Designing a nanobody against a C_GCAxxG_C_C family protein

Target, from Eubacteriales: MDKHIEKAMQLRSNAMCPNCAETIMMTYAEELGLSESQMKALGTNFGGGMKSGSTCGAVTGALMVLGALGISDPHIVGEFQRKMKENHNGMINCFDLLRANAQAGGQKKPHCDGMIKEAIELIEEYR

Starting nanobody, numbered sequentially rather than by an antibody scheme: QVQLQESGGGLVQAGGSLRLSCAASGNISSLYEMGWYRQAPGKEREFVAAIFDGGLAYYADSVKGRFTISRDNAKNTVYLQMNSLKPEDTAVYYCASGGHDYWGQGTQVTVSS

Here is the predicted structure of the unmutated complex.
């Protein structure tokens, strides 16, 4: 298992677990030279699809990490988003994803943990 | 700290209706999504319905069309209107924040056949 995925899942195992965006940001804090608390704070408002059910926090958190790693090529950013959509019927909004997951009988936390893993896998592919 | 308190549970005949309430207090700024979960004896807790601050709502397939979640932000309260109740809806119902950081104590719903 990738060590970033291991770190992210450790963070998600806490009773007061960080949201998807916070988790991804915190996972990369050390290698970006920032504290976990600073990275958590930067990701806070992107959880729950920017608190409104819009773009998934795993996606927005990952885009922030890519930017911090110096990756801003619009083709890579666009491909990241297309690949995140491919396994989810073209959906990227938190509300749409959660609604579809619930209709399929899935639980929220396993779904969100899966989105975090997918996002981290793509970060590692493009860096 | 956030406190969540459920109310409105009880005994009802199959086909009947109940309305559950979840009142939130404390530092509620983190409650952008609220949800209802339920646990029947000997089973794992399962998702029922959730609602975002702006009113977008989604449901488990087993309750879709019968249950409606709503919220009154002025009262910091989330509701679950349960119609066409079935014996398999019998459970303790819990209110929770979207991150699952905060849970209520639960309210019993019993649906008799």
């Amino acid at each position: 298992m990738d060590k970033h995925i291991e770190k992210a899942m450790q963070l998600r195992s806490n009773a007061m677990c960080p949201n998807c965006a916070e988790t991804i940001m915190m996972t990369y804090a050390e290698e970006l030279g920032l504290s976990e608390s600073q990275m958590k704070a930067l990701g806070t408002n992107f959880g729950g699809g920017m608190k409104s059910g819009s773009t998934c926090g795993a996606v927005t958190g990952a885009l922030m990490v890519l930017g911090a790693l110096g990756i801003s090529d619009p083709h890579i950013v666009g491909e990241f988003q297309r690949k995140m959509k491919e396994n989810h019927n073209g959906m990227i909004n938190c509300f749409d994803l959660l609604r579809a997951n619930a209709q399929a009988g899935g639980q929220k936390k396993p779904h969100c943990d899966g989105m975090i893993k997918e996002a981290i896998e793509l970060i590692e592919e493009y860096r | 700290q956030v406190q969540l308190q459920e109310s409105g549970g009880g005994l009802v005949q199959a086909g009947g209706s109940l309305r559950l309430s979840c009142a939130a207090s404390g530092n509620i700024s983190s409650l952008y999504e609220m949800g209802w979960y339920r646990q029947a004896p000997g089973k794992e807790r399962e998702f029922v319905a959730a609602i975002f601050d702006g009113g977008l709502a989604y449901y488990a397939d087993s309750v879709k069309g019968r249950f409606t979640i709503s919220r009154d932000n002025a009262k910091n309260t989330v509701y679950l209107q349960m119609n066409s109740l079935k014996p398999e809806d019998t459970a303790v119902y819990y209110c929770a924040s979207g991150g699952h950081d905060y849970w209520g104590q639960g309210t019993q719903v019993t649906v008799s056949s």

At the site, the binder's F52, L56 and Y58 in CDR2 gather around the target's helical F95. In CDR1, Y32 lies against the target's G47, G48 and K51 loop, and E33 forms a salt bridge with the target's K108. In CDR3, the G98 backbone hydrogen-bonds to that lysine, while D101 and Y102 rest on the target's M16. All structures and binding outcomes here come from computation, not measurement. Each round mutates the incumbent, the best binder so far, which stays unless beaten.

1. Q: What follows from Y to G at position 58 and Y to F at position 59, in CDR2? A: A large predicted loss, with no reliable pose. The binder's Y58 covers the target's F95, L98, R99 and A102, whereas Y59 only grazes its A102 and Q103. Removing the broad ring at 58 is the likelier cause.

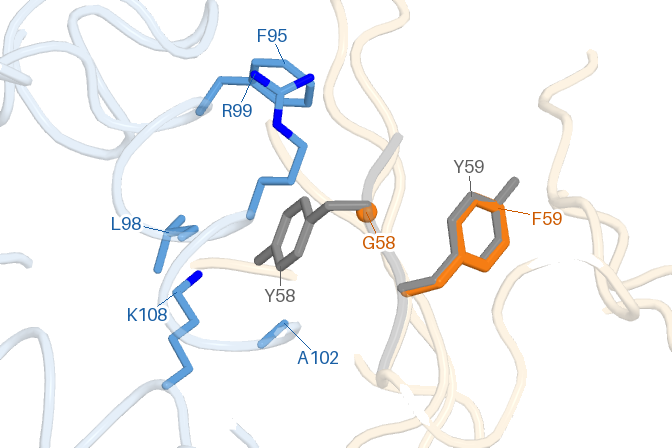
Y to G at 58 and Y to F at 59, overlaid on the earlier pose near the target's F95, L98, R99 and A102, with old side chains gray, new ones orange and target residues blue. Throughout, dashed lines are the polar contacts of just the one model drawn; only those that persist from model to model count as bonds in the text.

2. Q: What about Y to F at position 32 and Y to M at position 58? A: The result is a predicted loss. The binder docks differently: residue 32 moves to the target's S52, G53 and F95, while methionine reaches its A102 and K108. A flexible chain may replace the flat ring poorly, though the missing hydroxyl at 32 could also matter.

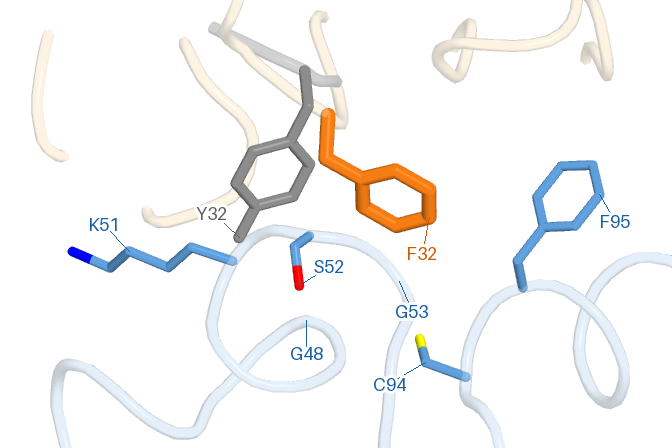
Y to F at 32 near the target's S52, G53 and F95, with the old binder overlaid on the new pose.

3. Q: How does Y to D at position 32 fare with Y to M at position 59? A: It brings a large predicted loss, and no pose is trustworthy. A short, charged aspartate probably cannot cover the target's G47 and G48 as tyrosine does.

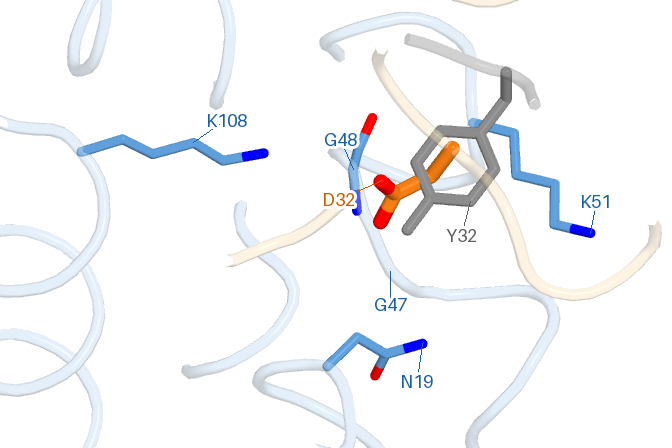
Y to D at 32 by the target's G47, G48 and K51.

4. Q: In CDR3, what comes of G to L at position 99 and D to E at position 101? A: Predicted binding is essentially unchanged, and neither is kept. Leucine reaches the target's N19, and the binder's H100 meets the target's M16 and C17. However, residue 101 leaves M16 and the binder's G98 loses its hydrogen bond, so the changes may cancel.

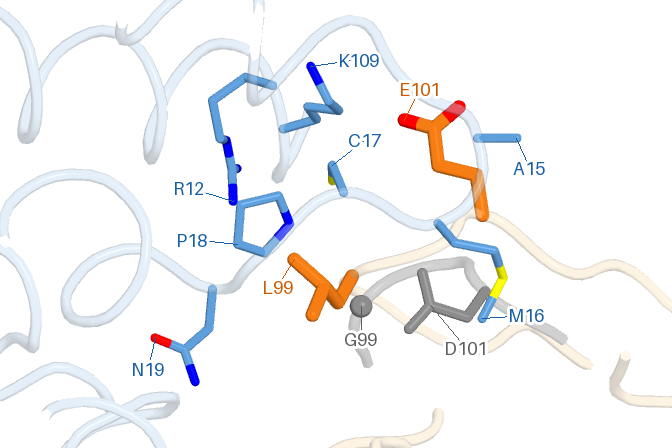
G to L at 99 and D to E at 101 near the target's M16, N19 and K109.

5. Q: And G to V at position 54, in CDR2, with H to E at position 100, in CDR3? A: A predicted gain, so both enter the incumbent. Valine rests on the target's S52, where glycine made no lasting contact. Histidine brushed the target's K108; glutamate brushes both K108 and K109, whose positive charges may suit it. Either mutation could be responsible.

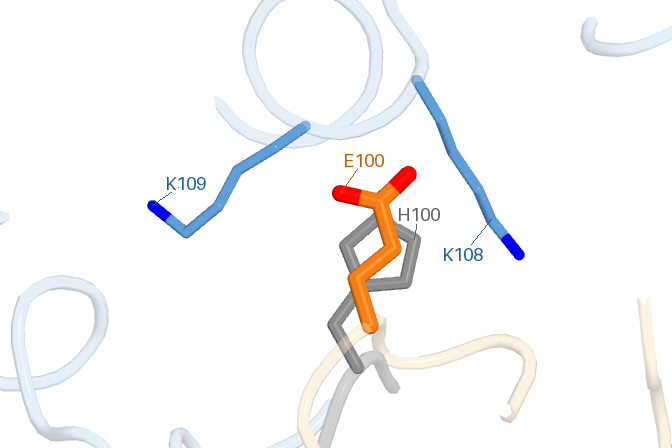
H to E at 100 beside the target's K108 and K109.

6. Q: What happens with D to W at position 53, in CDR2, and G to L at position 99? A: This pair yields a predicted gain and joins the incumbent. Leucine adds packing on the target's N19, and the binder's S29 backbone now hydrogen-bonds to the target's K51. Neither residue at 53 holds a steady contact, so any effect there may be indirect. Since L99 also appears in round 4, it cannot simply take the credit.

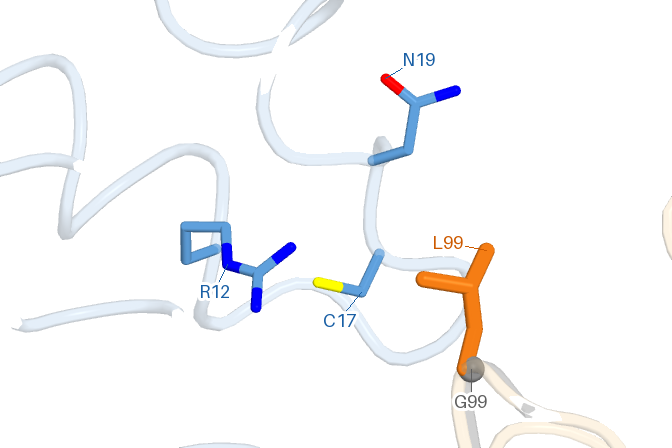
G to L at 99 near the target's R12, C17 and N19.

7. Q: What do Y to F at position 32 and F to L at position 52 do? A: They produce a large predicted loss. Residue 32 leaves the target's G47, and leucine keeps F95 but gives up the target's G48, S52 and G53. New hydrogen bonds to the target's Q103 and K108 apparently cannot offset the reduced loop coverage.

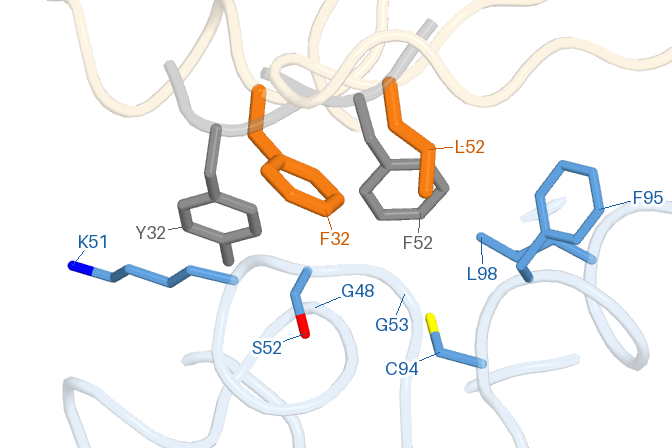
F to L at 52 and Y to F at 32 near the target's G48, S52, G53 and F95.

8. Q: How do V to I at position 54 and L to G at position 99 compare with the incumbent? A: They register a predicted loss. Isoleucine still meets the target's S52, but glycine abandons its N19, and the binder's S29 bond disappears. This suggests that a side chain at 99 helps, though isoleucine may share the blame.

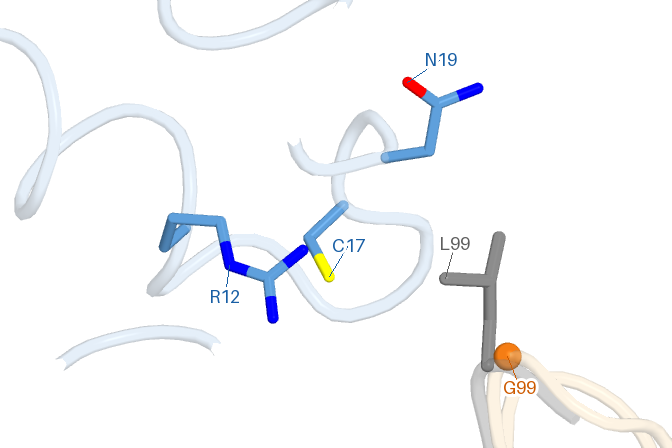
L to G at 99 near the target's R12, C17 and N19.

9. Q: What about E to A at position 33 and L to Q at position 99? A: A predicted loss follows. Alanine cannot form the salt bridge to the target's K108, and the binder's G98 bond to that lysine also goes. Polar glutamine only skims the target's C17 and N19. Both changes plausibly cost something.

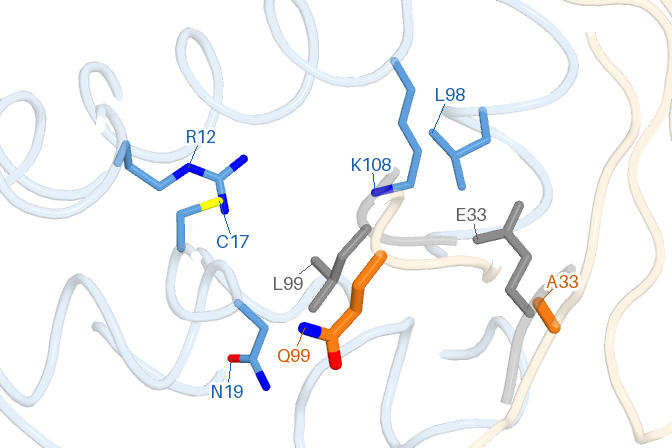
L to Q at 99 and E to A at 33 near the target's N19 and K108.

10. Q: What results from V to Y at position 54 and G to E at position 98? A: The predicted loss is large. Tyrosine still touches the target's S52, and the backbone at 98 still bonds to its K108. Only the binder's S29 bond vanishes, which hardly explains the size. Crowding or loss of glycine's flexibility may contribute.

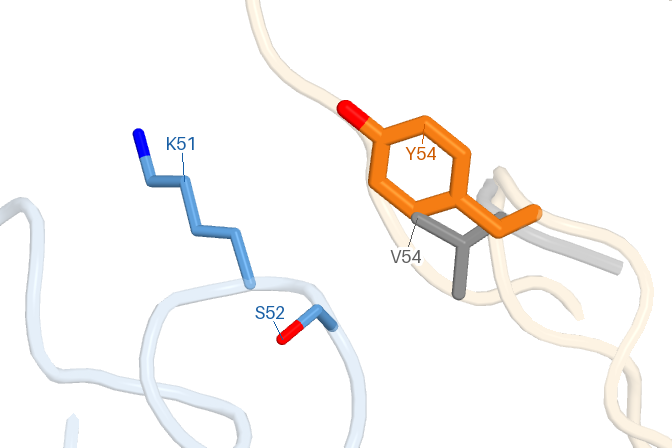
V to Y at 54 beside the target's K51 and S52.

11. Q: How does Y to D at position 32 fare with L to I at position 56? A: There is a large predicted loss. Aspartate keeps the target's K51 but loses its G47 and G48, while isoleucine stays on its F95. As in round 3, a negative charge near lysine seems a poor substitute for the ring.

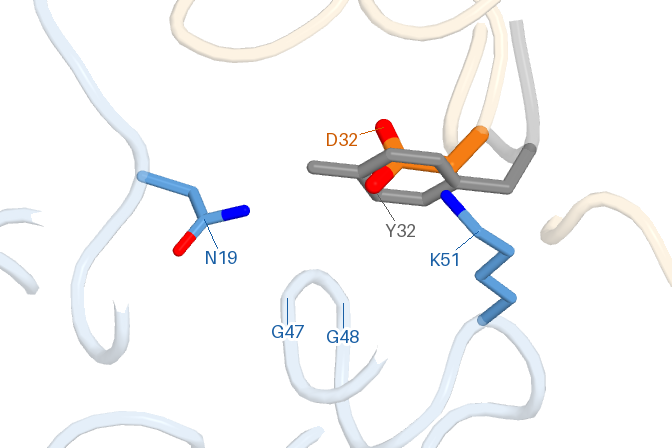
Y to D at 32 near the target's G47, G48 and K51.

12. Q: Within CDR2, what comes of F to L at position 52 and A to S at position 57? A: The pair suffers a large predicted loss. Serine, like alanine, merely grazes the target's F95. Leucine again loses the target's G48, S52 and G53, suggesting that phenylalanine's flat face is needed to span loop and helix.

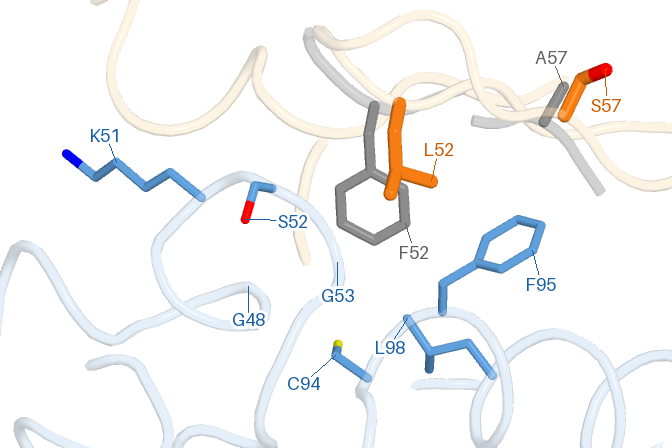
F to L at 52 and A to S at 57 near the target's G48, S52, G53 and F95.

13. Q: And Y to F at position 32 with Y to T at position 58? A: A large predicted loss results. The pose shifts, phenylalanine misses the target's G47, and threonine retains only F95 of the helix that tyrosine covered. Its short branch probably cannot span that surface, though both mutations may count.

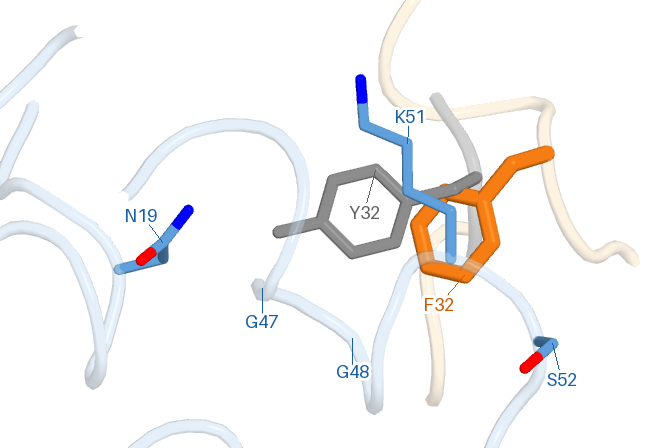
Y to F at 32 near the target's G47, G48 and K51.

14. Q: What follows from V to H at position 54 and L to F at position 56? A: The outcome is a predicted loss. Histidine and the binder's W53 hydrogen-bond to the backbone of the target's S52 and K51, respectively, and the new phenylalanine stays on its F95. Yet the S29 bond goes, and the binder's F52 leaves the target's G48. The added bulk may displace these contacts.

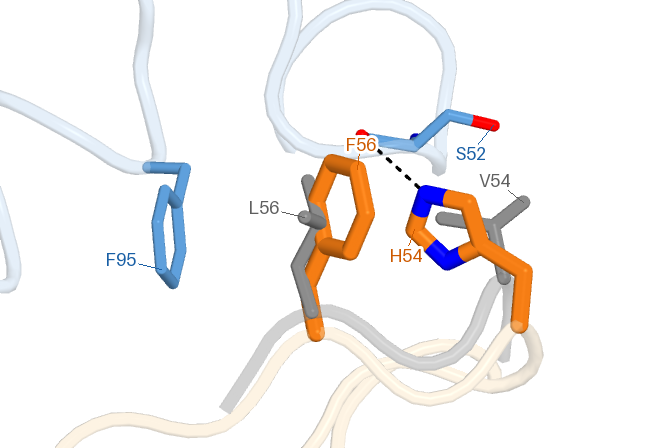
L to F at 56 and V to H at 54 beside the target's F95 and S52.

15. Q: What do Y to F at position 58 and L to Y at position 99 do? A: Together they give a predicted loss. Phenylalanine preserves the helix contacts. Tyrosine extends beyond the target's N19 to its R12, C17, C20, K108, K109 and C112, hydrogen-bonding to the C20 backbone. Meanwhile, the binder's F52 and D101 leave the target's G48 and M16. The larger ring may unsettle the fit, or the hydroxyl at 58 may matter.

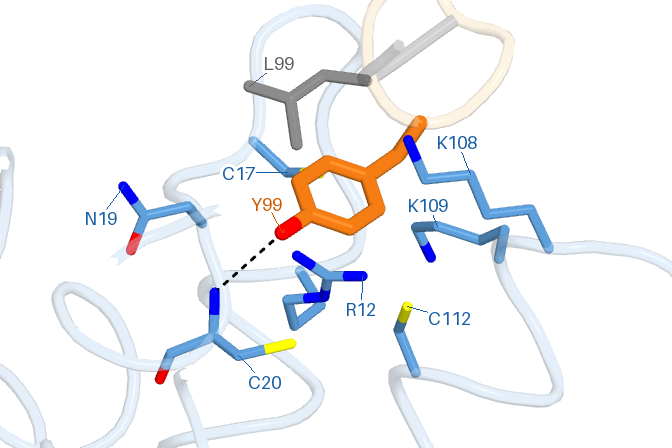
L to Y at 99 among the target's R12, C17, N19, C20 and K108.

16. Q: What about F to D at position 52 and E to T at position 100? A: A large predicted loss, without a dependable pose. Threonine removes a charge that only brushes the target's lysines. More serious, probably, is placing a charge where the ring covered the target's G48, S52, G53 and F95.

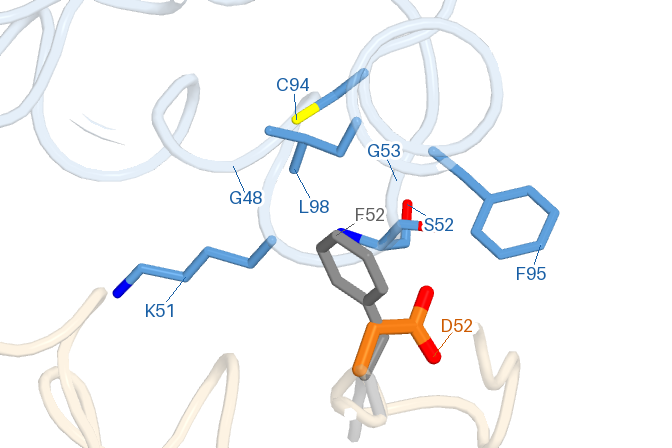
F to D at 52, overlaid on the earlier pose near the target's G48, S52, G53 and F95.

17. Q: How do E to D at position 33 and L to I at position 56 fare? A: They incur a large predicted loss. The salt bridge to the target's K108 and the packing on its F95 survive, but the binder's S29 and D101 lose their contacts. The shorter acid or altered branching may shift the binder; the contacts leave the size unexplained.

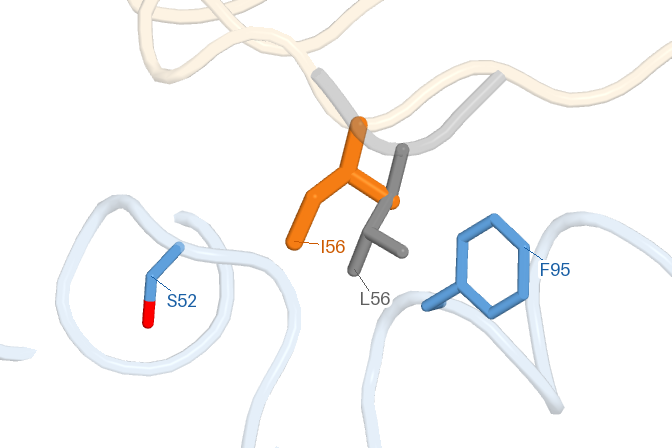
L to I at 56 beside the target's S52 and F95.

The best design comes from round 6, with a confidently modelled interface and a large predicted gain over the start. It carries D to W at position 53, G to V at position 54, G to L at position 99 and H to E at position 100.

Final nanobody: QVQLQESGGGLVQAGGSLRLSCAASGNISSLYEMGWYRQAPGKEREFVAAIFWVGLAYYADSVKGRFTISRDNAKNTVYLQMNSLKPEDTAVYYCASGLEDYWGQGTQVTVSS

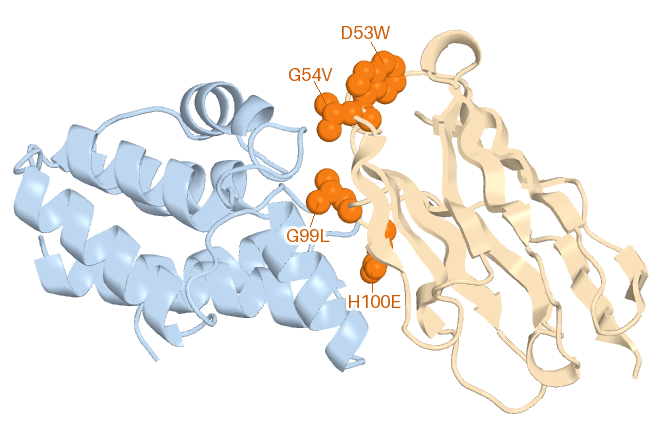
The final complex, with the target pale blue, the binder pale orange and side chains that differ from the start as orange spheres.

Mutations come in pairs, so preferences at single positions are inferences. The predictions favor an aromatic core on the binder: Y32 against the target's glycine-rich loop, F52 bridging that loop and the target's F95, and Y58 along its helix. They also favor the binder's L56 on F95, and E33 with G98 holding the target's K108. At the edges, they favor moderately sized nonpolar side chains, V54 on the target's S52 and L99 on its N19, alongside the binder's W53 and an acidic E100 near the target's lysines.

The predictions disfavor shrinking the core aromatics or replacing them with acids, removing or shortening the acid at 33, and adding bulk at 54 or 99. Even conservative swaps warrant caution, and extra contacts are no assurance of a predicted gain when established ones are lost.